Antibody Fv mutants against an HPr family phosphocarrier protein

The target was an HPr family phosphocarrier protein from Lacrimispora indolis, and the binder was an antibody Fv.

Target sequence: MEAFNFKVRVPVGIHVRNALLLSQKTVHYQSNIALHKGNRVANAKKLMDIMILRVRCGDEILFIMEGPDEKEMLNGVREFCEKNL

Starting Fv: VH: DVQLQESGPSLVKPSQTLSLTCSVTGDSFTYKIWSWIRKFPGNRLEYMGYVLYNGNTYYNPSLKSRISITRDTSKNQYYLDLNSVTTEDTATYYCANGSGVYWGQGTLVTVSA VL: DIVLTQSPATLSVTPGNSVSLSCRASQSVDNWLHWYQQKSHESPRLLIKAASTLMSGIPSRFSGSGSGTDFTLSINSVETEDFGMYFCQQSKGRPYTFGGGTKLEIK

This is the structural model for those sequences.
């Protein structure tokens, strides 16, 4: 299990375009990934689950990743967030 | 390669604070989860909580008012404090990494007068 | 909390025979289900991650299957070193929880 905490910087927050790009990035990996916003949790491989969280600019989010390639997924998700969120 | 080791007292009196240290060697911090788990008499395991690499924590709601997990990155250590203990807190306490691959050897803590 | 129910509580087996251990979740955990072995006076040892991924260094006689609510740990041709406790653990929902365990003992 690996974790990555991130504060969203992009003004639109997580919106349909960057949620789609996030889900496309995460489905590349075999490991599971959960996106937390407070007590709410989404499957970060599913666009609609990500959208329902309504992540906004300035929100603290937490990715928890677990599976055979969890370390590689962590590196990919971290890079994605730093470039796109 | 990676080793975790619990240290602290083996006997604690009721109403006191149980304080444990986990020393980590062979792997220094980055994007890691550091966990505390305990095993009660009768083989019941309980996930107590974690501290993240950045100091953020999660606590099992059953313990939230009594538990504190902290870290010292300069010493490569993290800590468990459990306040107001009772005899029901008698257990073997383990530290473990987030992957579940590396566990400390466990330390039995007995709470009795 | 997500409750994990393991059955049987105790399983007696002659070495060389094969066994299956059950873990059932009170709600879906998808494949966020892991299997641990714990022998007396030892720390838990992770056998299977994410329902079916065999960990490095774990003998190939161990395998995991299932998803959602029903999970199985299988041991083909049990060896004497395999006796001990087996726990399932879920990490889908916090707090993370363990099953009550299955004791594997010599018949």
């Amino acid at each position: 299990m690996e974790a990555f905490n991130f504060k969203v910087r992009v003004p639109v927050g997580i919106h349909v375009r960057n949620a789609l790009l996030l889900s496309q990035k995460t489905v590349h990996y075999q490991s599971n990934i959960a996106l937390h916003k407070g007590n709410r949790v989404a499957n970060a491989k599913k666009l609609m689950d990500i959208m329902i969280l309504r992540v906004r600019c300035g929100d603290e989010i937490l990715f928890i990743m677990e599976g055979p390639d969890e370390k590689e997924m962590l590196n990919g998700v971290r890079e994605f967030c730093e470039k796109n969120l | 390669d990676v080793q975790l080791q619990e240290s602290g007292p083996s006997l604690v009196k009721p109403s006191q604070t149980l304080s444990l240290t986990c020393s980590v060697t062979g792997d220094s911090f980055t994007y890691k989860i550091w966990s505390w788990i305990r095993k009660f008499p009768g083989n019941r395991l309980e996930y107590m909580g974690y501290v993240l690499y950045n100091g953020n924590t999660y606590y099992n709601p059953s313990l939230k008012s009594r538990i504190s997990i902290t870290r010292d990155t300069s010493k490569n250590q993290y800590y468990l404090d459990l306040n107001s203990v009772t005899t029901e807190d008698t257990a073997t306490y383990y530290c473990a990494n987030g992957s579940g691959v590396y566990w400390g050897q466990g330390t039995l803590v007995t709470v009795s007068a | 909390d997500i409750v994990l129910t393991q059955s049987p509580a105790t399983l007696s087996v002659t070495p060389g025979n094969s066994v299956s251990l059950s873990c059932r979740a009170s709600q879906s955990v998808d494949n966020w289900l892991h299997w641990y072995q714990q022998k007396s006076h030892e720390s838990p040892r992770l056998l299977i991650k994410a329902a079916s991924t065999l960990m490095s260094g774990i003998p190939s006689r161990f395998s995991g299957s299932g998803s959602g609510t029903d999970f199985t740990l299988s041991i083909n041709s049990v060896e004497t070193e395999d006796f001990g406790m087996y726990f399932c653990q879920q990490s889908k929902g916090r707090p993370y929880t363990f099953g009550g365990g299955t004791k594997l003992e010599i018949k």

The site lay mainly on the target's strands. The heavy chain covered the N-terminal stretch from M1 to N5, while the light chain met N32 to A34, H36, I64 and E66. Antibody positions are numbered sequentially along each chain. All structures and outcomes were computed, and none was tested by experiment. Each mutant was compared with the template, the best design up to that point.

1. The first mutant combined heavy-chain I to S at position 33 with light-chain W to F at position 32 and Y to H at position 96. Predicted binding was greatly reduced. Heavy-chain I33 had rested on target M1 and A3, light-chain Y96 on M1, and light-chain W32 across N32, I33, A34, I64 and E66. The mutant could not be placed reliably, so no single replacement could be blamed.

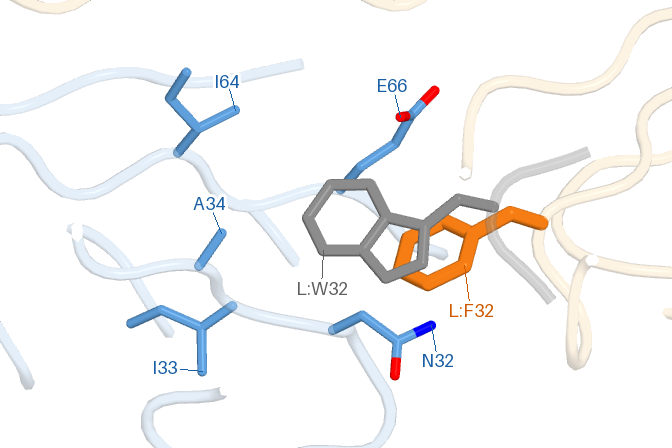
Light-chain W to F at position 32 near target N32, I33, A34, I64 and E66, with the old side chain gray, the new one orange and target residues blue. Here and below, any dashes link polar atoms that lie close in one sampled model; the text follows the consensus of the predictions, so the two can differ.

2. Heavy-chain Y to V at position 31, in CDR-H1, gave a poorer predicted binder. The tyrosine had lain against target F4, L74 and R78 and hydrogen-bonded to R78. The short valine made no lasting contact, which probably cost this template some support.

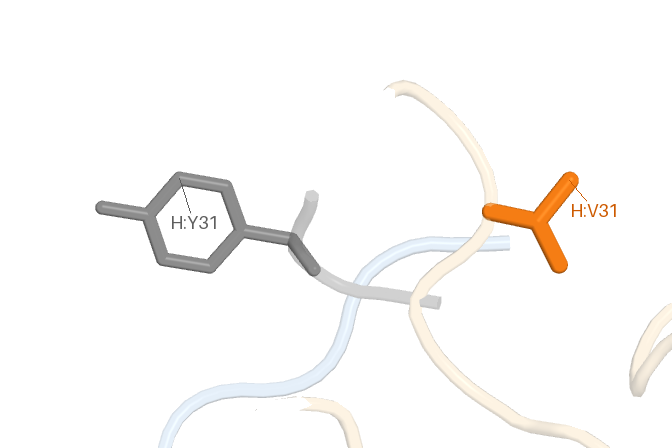
Heavy-chain Y to V at position 31, with the old binder overlaid on the new pose and no target residue near enough to draw.

3. With heavy-chain I to Y at position 33 and Y to D at position 53, plus light-chain N to L at position 31, predicted affinity was far lower. Heavy-chain Y53 had packed against target F4 and hydrogen-bonded to the N5 backbone, and light-chain N31 had hydrogen-bonded to target N32. Leucine cannot make that bond, and tyrosine may have crowded target M1 and A3, but no dependable pose emerged to check either idea.

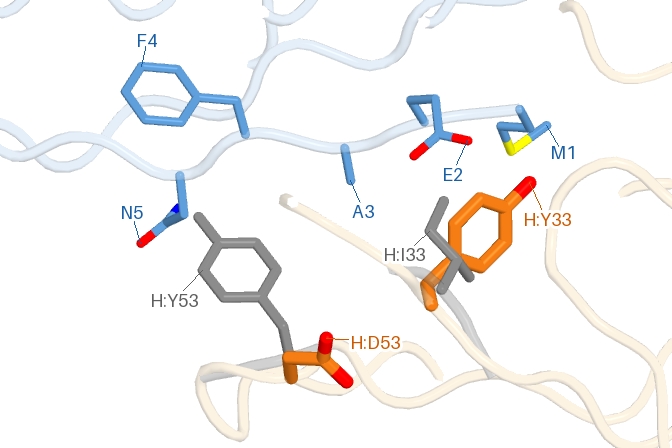
Heavy-chain I to Y at position 33 and Y to D at position 53, overlaid on the earlier pose beside target M1 to N5.

4. Heavy-chain L to W at position 52, in CDR-H2, was predicted to be harmful. Leucine had touched target L62, whereas tryptophan also reached A3 and N5 and hydrogen-bonded to N5. However, heavy-chain Y31 lost its packing against target F4 and R78, and light-chain W32 against E66. The bulky ring may have gained its contacts at the expense of the wider fit.

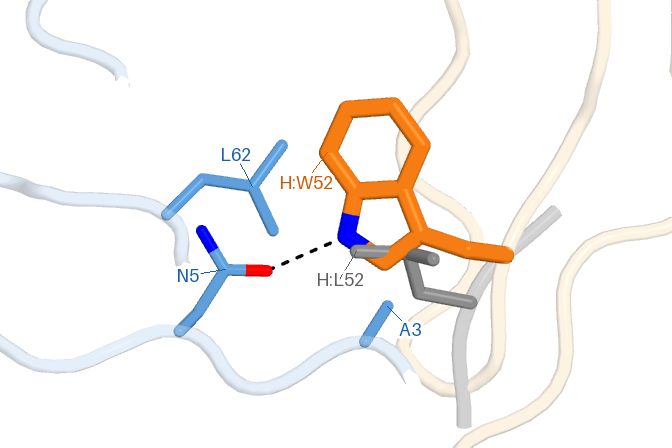
Heavy-chain L to W at position 52 with target A3, N5 and L62.

5. A mutant carrying heavy-chain I to F at position 33 and Y to I at position 53, with light-chain Y to F at position 96, was predicted to bind much more weakly. All three original residues had contacted the target's N-terminal stretch. Keeping them hydrophobic was not enough, and the uncertain pose left the cause unresolved.

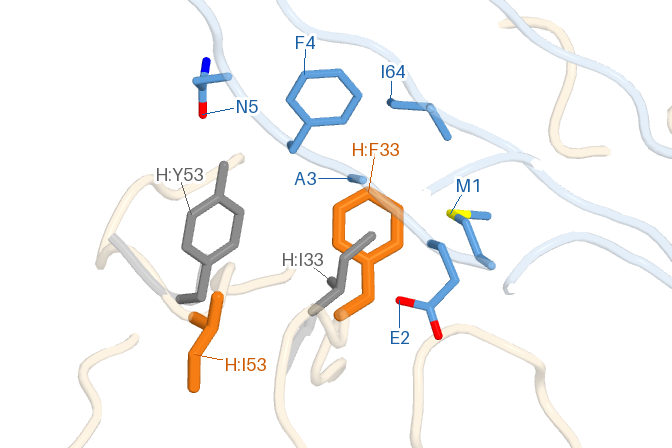
Heavy-chain I to F at position 33 and Y to I at position 53 with target M1 to N5 and I64.

6. Heavy-chain Y to L at position 31 lowered predicted affinity. Like valine, leucine failed to take over the contacts with target F4, L74 and R78. In both mutants, light-chain K49 also switched its salt bridge from target E70 to E66, suggesting a shift across the interface.

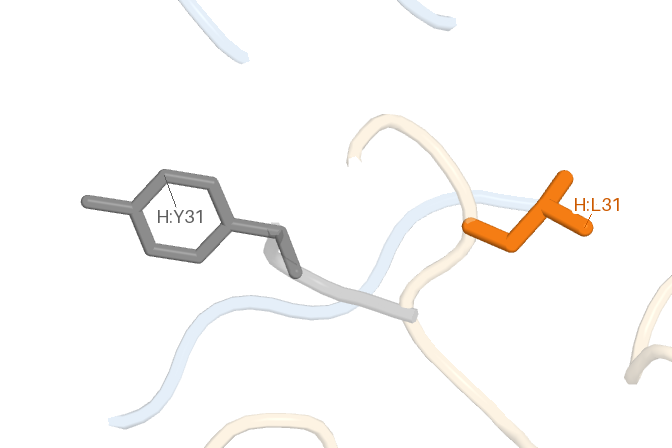
Heavy-chain Y to L at position 31, with the old binder overlaid on the new pose and no target residue within drawing range.

7. Light-chain T to A at position 53, in CDR-L2, left predicted binding essentially unchanged. Threonine had only grazed target P68, and alanine settled against it. This small contact apparently mattered little, and the starting design remained the template.

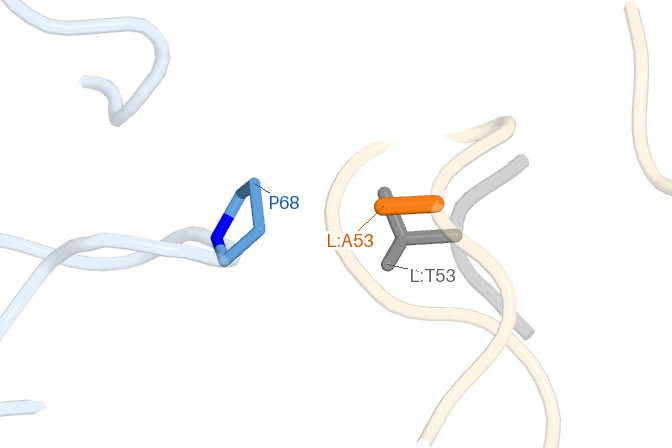
Light-chain T to A at position 53 beside target P68.

8. Light-chain W to F at position 32, in CDR-L1, was made alone, and the mutant was predicted to bind more tightly. Phenylalanine kept the packing against target N32, I33 and A34, gave up I64 and E66, and reached N43. Heavy-chain I33 now met target I64, and heavy-chain Y31 formed a backbone hydrogen bond with A3. The smaller ring may have let both chains seat better. This mutant became the template, and it suggested that mutant 1 had suffered from its other replacements or their combination.

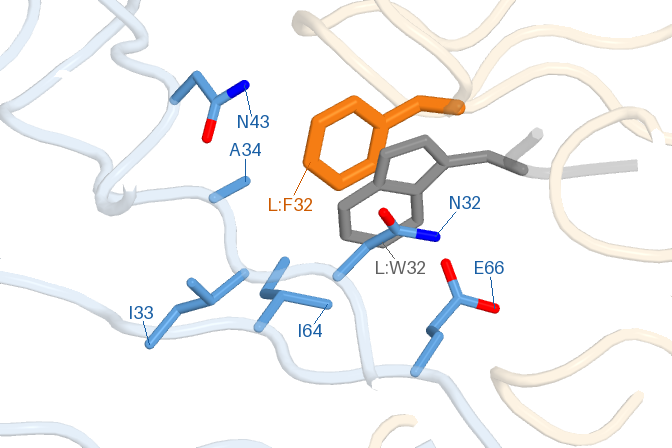
Light-chain W to F at position 32 with target N32, I33, A34, N43, I64 and E66.

9. Heavy-chain Y to S at position 58 and S to I at position 99, together with light-chain Y to S at position 96, reduced predicted binding. Heavy-chain position 58 had no persistent contact either way, and position 99 stayed against target M1. Light-chain position 96 lost a faint contact with I64. The cost may have been indirect, since heavy-chain I33 left target M1, and light-chain K49 and S91 lost their salt bridge and hydrogen bond to E66.

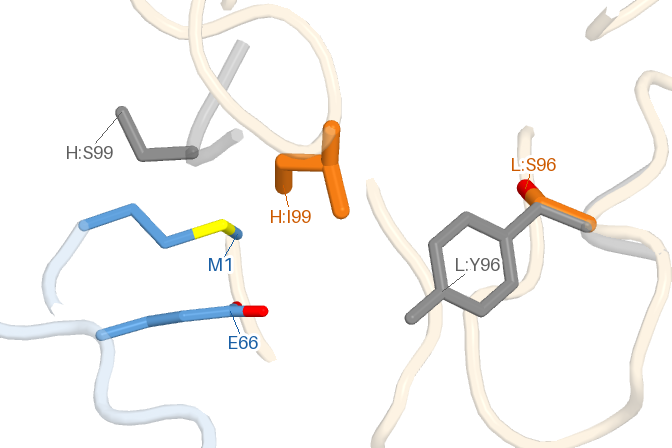
Heavy-chain S to I at position 99 and light-chain Y to S at position 96 near target M1 and E66, with the old binder overlaid on the new pose.

10. Heavy-chain Y to W at position 53, with light-chain D to Y at position 30 and K to I at position 49, gave a far poorer predicted binder. In the template, light-chain D30 had hydrogen-bonded to target N43 and paired with K46, despite the like charge of nearby D49. Light-chain K49, a framework residue, had paired with E66. Removing both salt bridges was a plausible cause, although no trustworthy pose was found and the tryptophan could also have contributed.

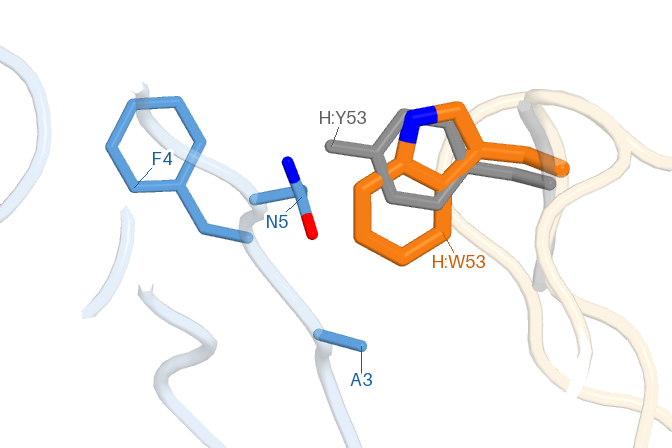
Heavy-chain Y to W at position 53, overlaid on the earlier pose beside target A3, F4 and N5.

11. Predicted affinity was much lower after heavy-chain Y to G at position 53 and G to S at position 98, plus light-chain N to M at position 31. Heavy-chain Y53 had contacted target A3 to N5, G98 had skimmed M1, and light-chain N31 had hydrogen-bonded to N32. Both glycine changes could have altered loop shape, but without a credible pose their effects could not be separated from the loss of the asparagine.

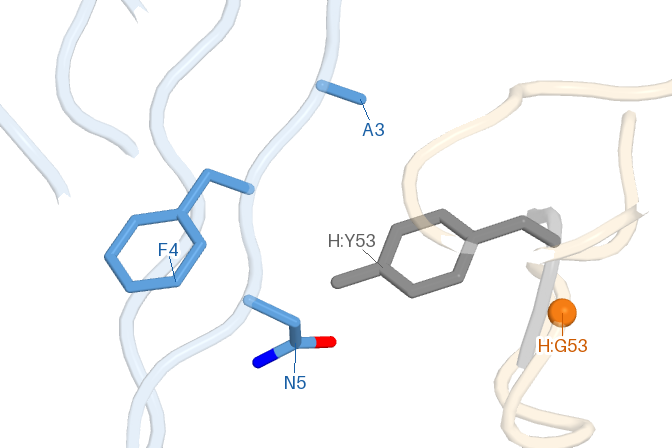
Heavy-chain Y to G at position 53 with target A3, F4 and N5.

12. Light-chain K to F at position 92, in CDR-L3, improved predicted binding. Lysine had only brushed target H36, V41, A42, N43 and D49. Phenylalanine packed against V41, A42 and N43, where the exposed, partly nonpolar strand probably suited a flat ring better than a flexible charged chain. The replacement joined the template.

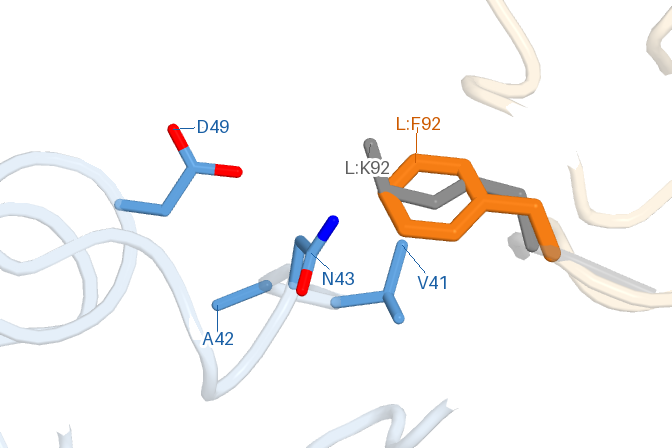
Light-chain K to F at position 92 with target V41, A42, N43 and D49.

13. Light-chain F to L at position 32 was predicted to be very harmful. Phenylalanine had covered target N32, I33 and A34, but leucine reached only N32. Neighbouring light-chain D30 also lost its bonds to target N43 and K46. Since tryptophan had covered the same three residues, this patch seemed to need an aromatic face.

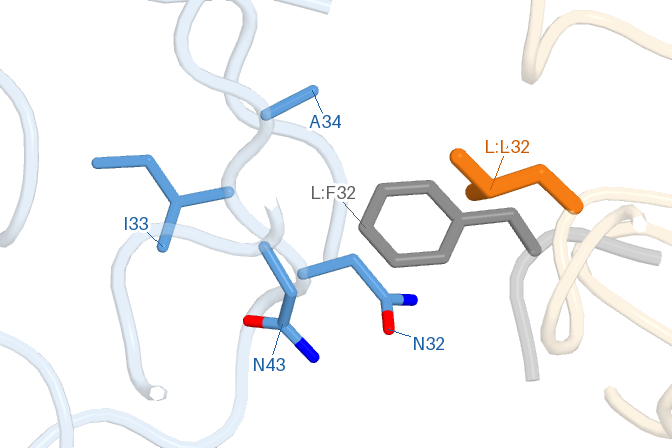
Light-chain F to L at position 32 with target N32, I33, A34 and N43.

14. Three heavy-chain replacements, F to L at position 29, Y to H at position 31 and Y to S at position 53, produced a better predicted binder. Position 29 had no steady contact before or after. H31 lost the tyrosine's contacts with target A3, F4, L74 and R78, and S53 retained only a glancing contact with A3. In exchange, heavy-chain I33 gained a backbone hydrogen bond with target M1, heavy-chain L52 packed against A3, and light-chain D30 against N43. Repositioning may have offset the losses, though the contacts did not fully explain the gain or single out a replacement. All three entered the template, so neither tyrosine was indispensable.

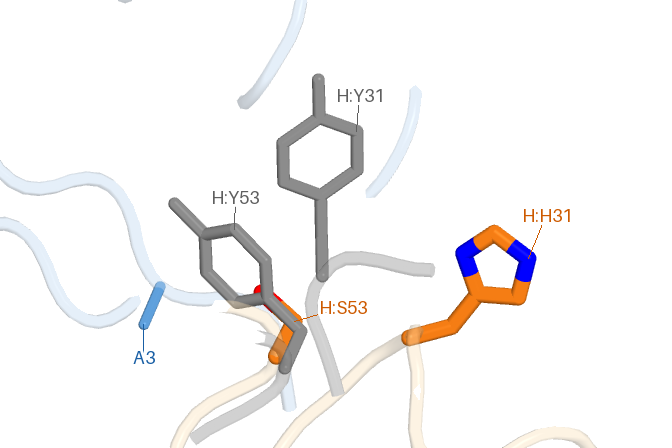
Heavy-chain Y to H at position 31 and Y to S at position 53 near target A3, with the old binder overlaid on the new pose.

15. Heavy-chain L to I at position 52, with light-chain N to S at position 31 and K to V at position 49, was predicted to bind more weakly. Isoleucine preserved the packing against target A3. Serine lost the hydrogen bond to N32, and valine lost the salt bridge to E66, making these polar losses the likelier explanation.

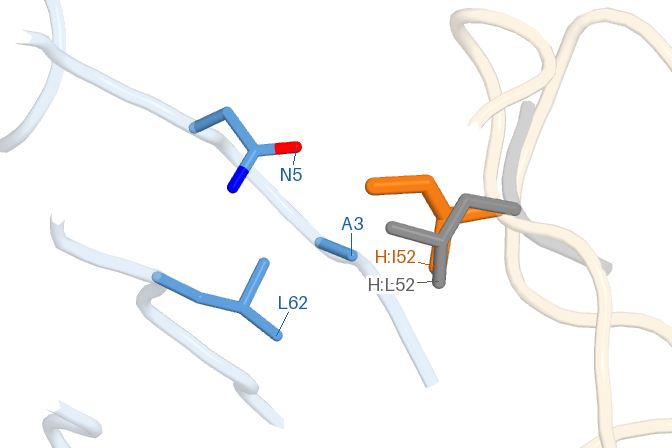
Heavy-chain L to I at position 52 with target A3, N5 and L62.

Mutant 14 was the best design overall, with a confidently modelled interface and far higher predicted affinity than the start. It carried heavy-chain L29, H31 and S53 and light-chain F32 and F92.

Final Fv: VH: DVQLQESGPSLVKPSQTLSLTCSVTGDSLTHKIWSWIRKFPGNRLEYMGYVLSNGNTYYNPSLKSRISITRDTSKNQYYLDLNSVTTEDTATYYCANGSGVYWGQGTLVTVSA VL: DIVLTQSPATLSVTPGNSVSLSCRASQSVDNFLHWYQQKSHESPRLLIKAASTLMSGIPSRFSGSGSGTDFTLSINSVETEDFGMYFCQQSFGRPYTFGGGTKLEIK

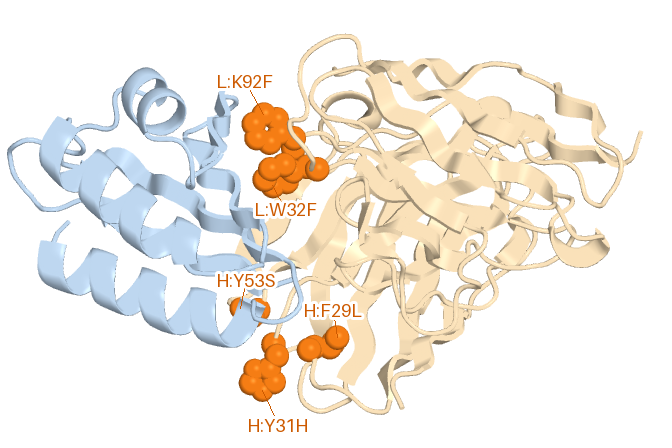
The final complex, with the target pale blue, the binder pale orange and side chains that differ from the start as orange spheres.

For this target, the predictions favored two light-chain phenylalanines, each supported by a single replacement: F32 over target N32 to A34, and F92 over V41 to N43. Around them, the best design kept polar light-chain partners, with D30 for target N43 and K46, N31 for N32, K49 for E66, and R94 for H36 and the G38 backbone. On the heavy chain, it used medium aliphatic side chains, I33 on target M1 and A3 and L52 on A3, while N54 hydrogen-bonded to N5.

The predictions disfavored leucine at light-chain position 32, tryptophan at heavy-chain position 52, and valine or leucine alone at heavy-chain position 31. Mutants that replaced heavy-chain I33 or light-chain D30, N31 or K49 also fared worse, though always with other changes present, so the case for keeping those residues was less direct.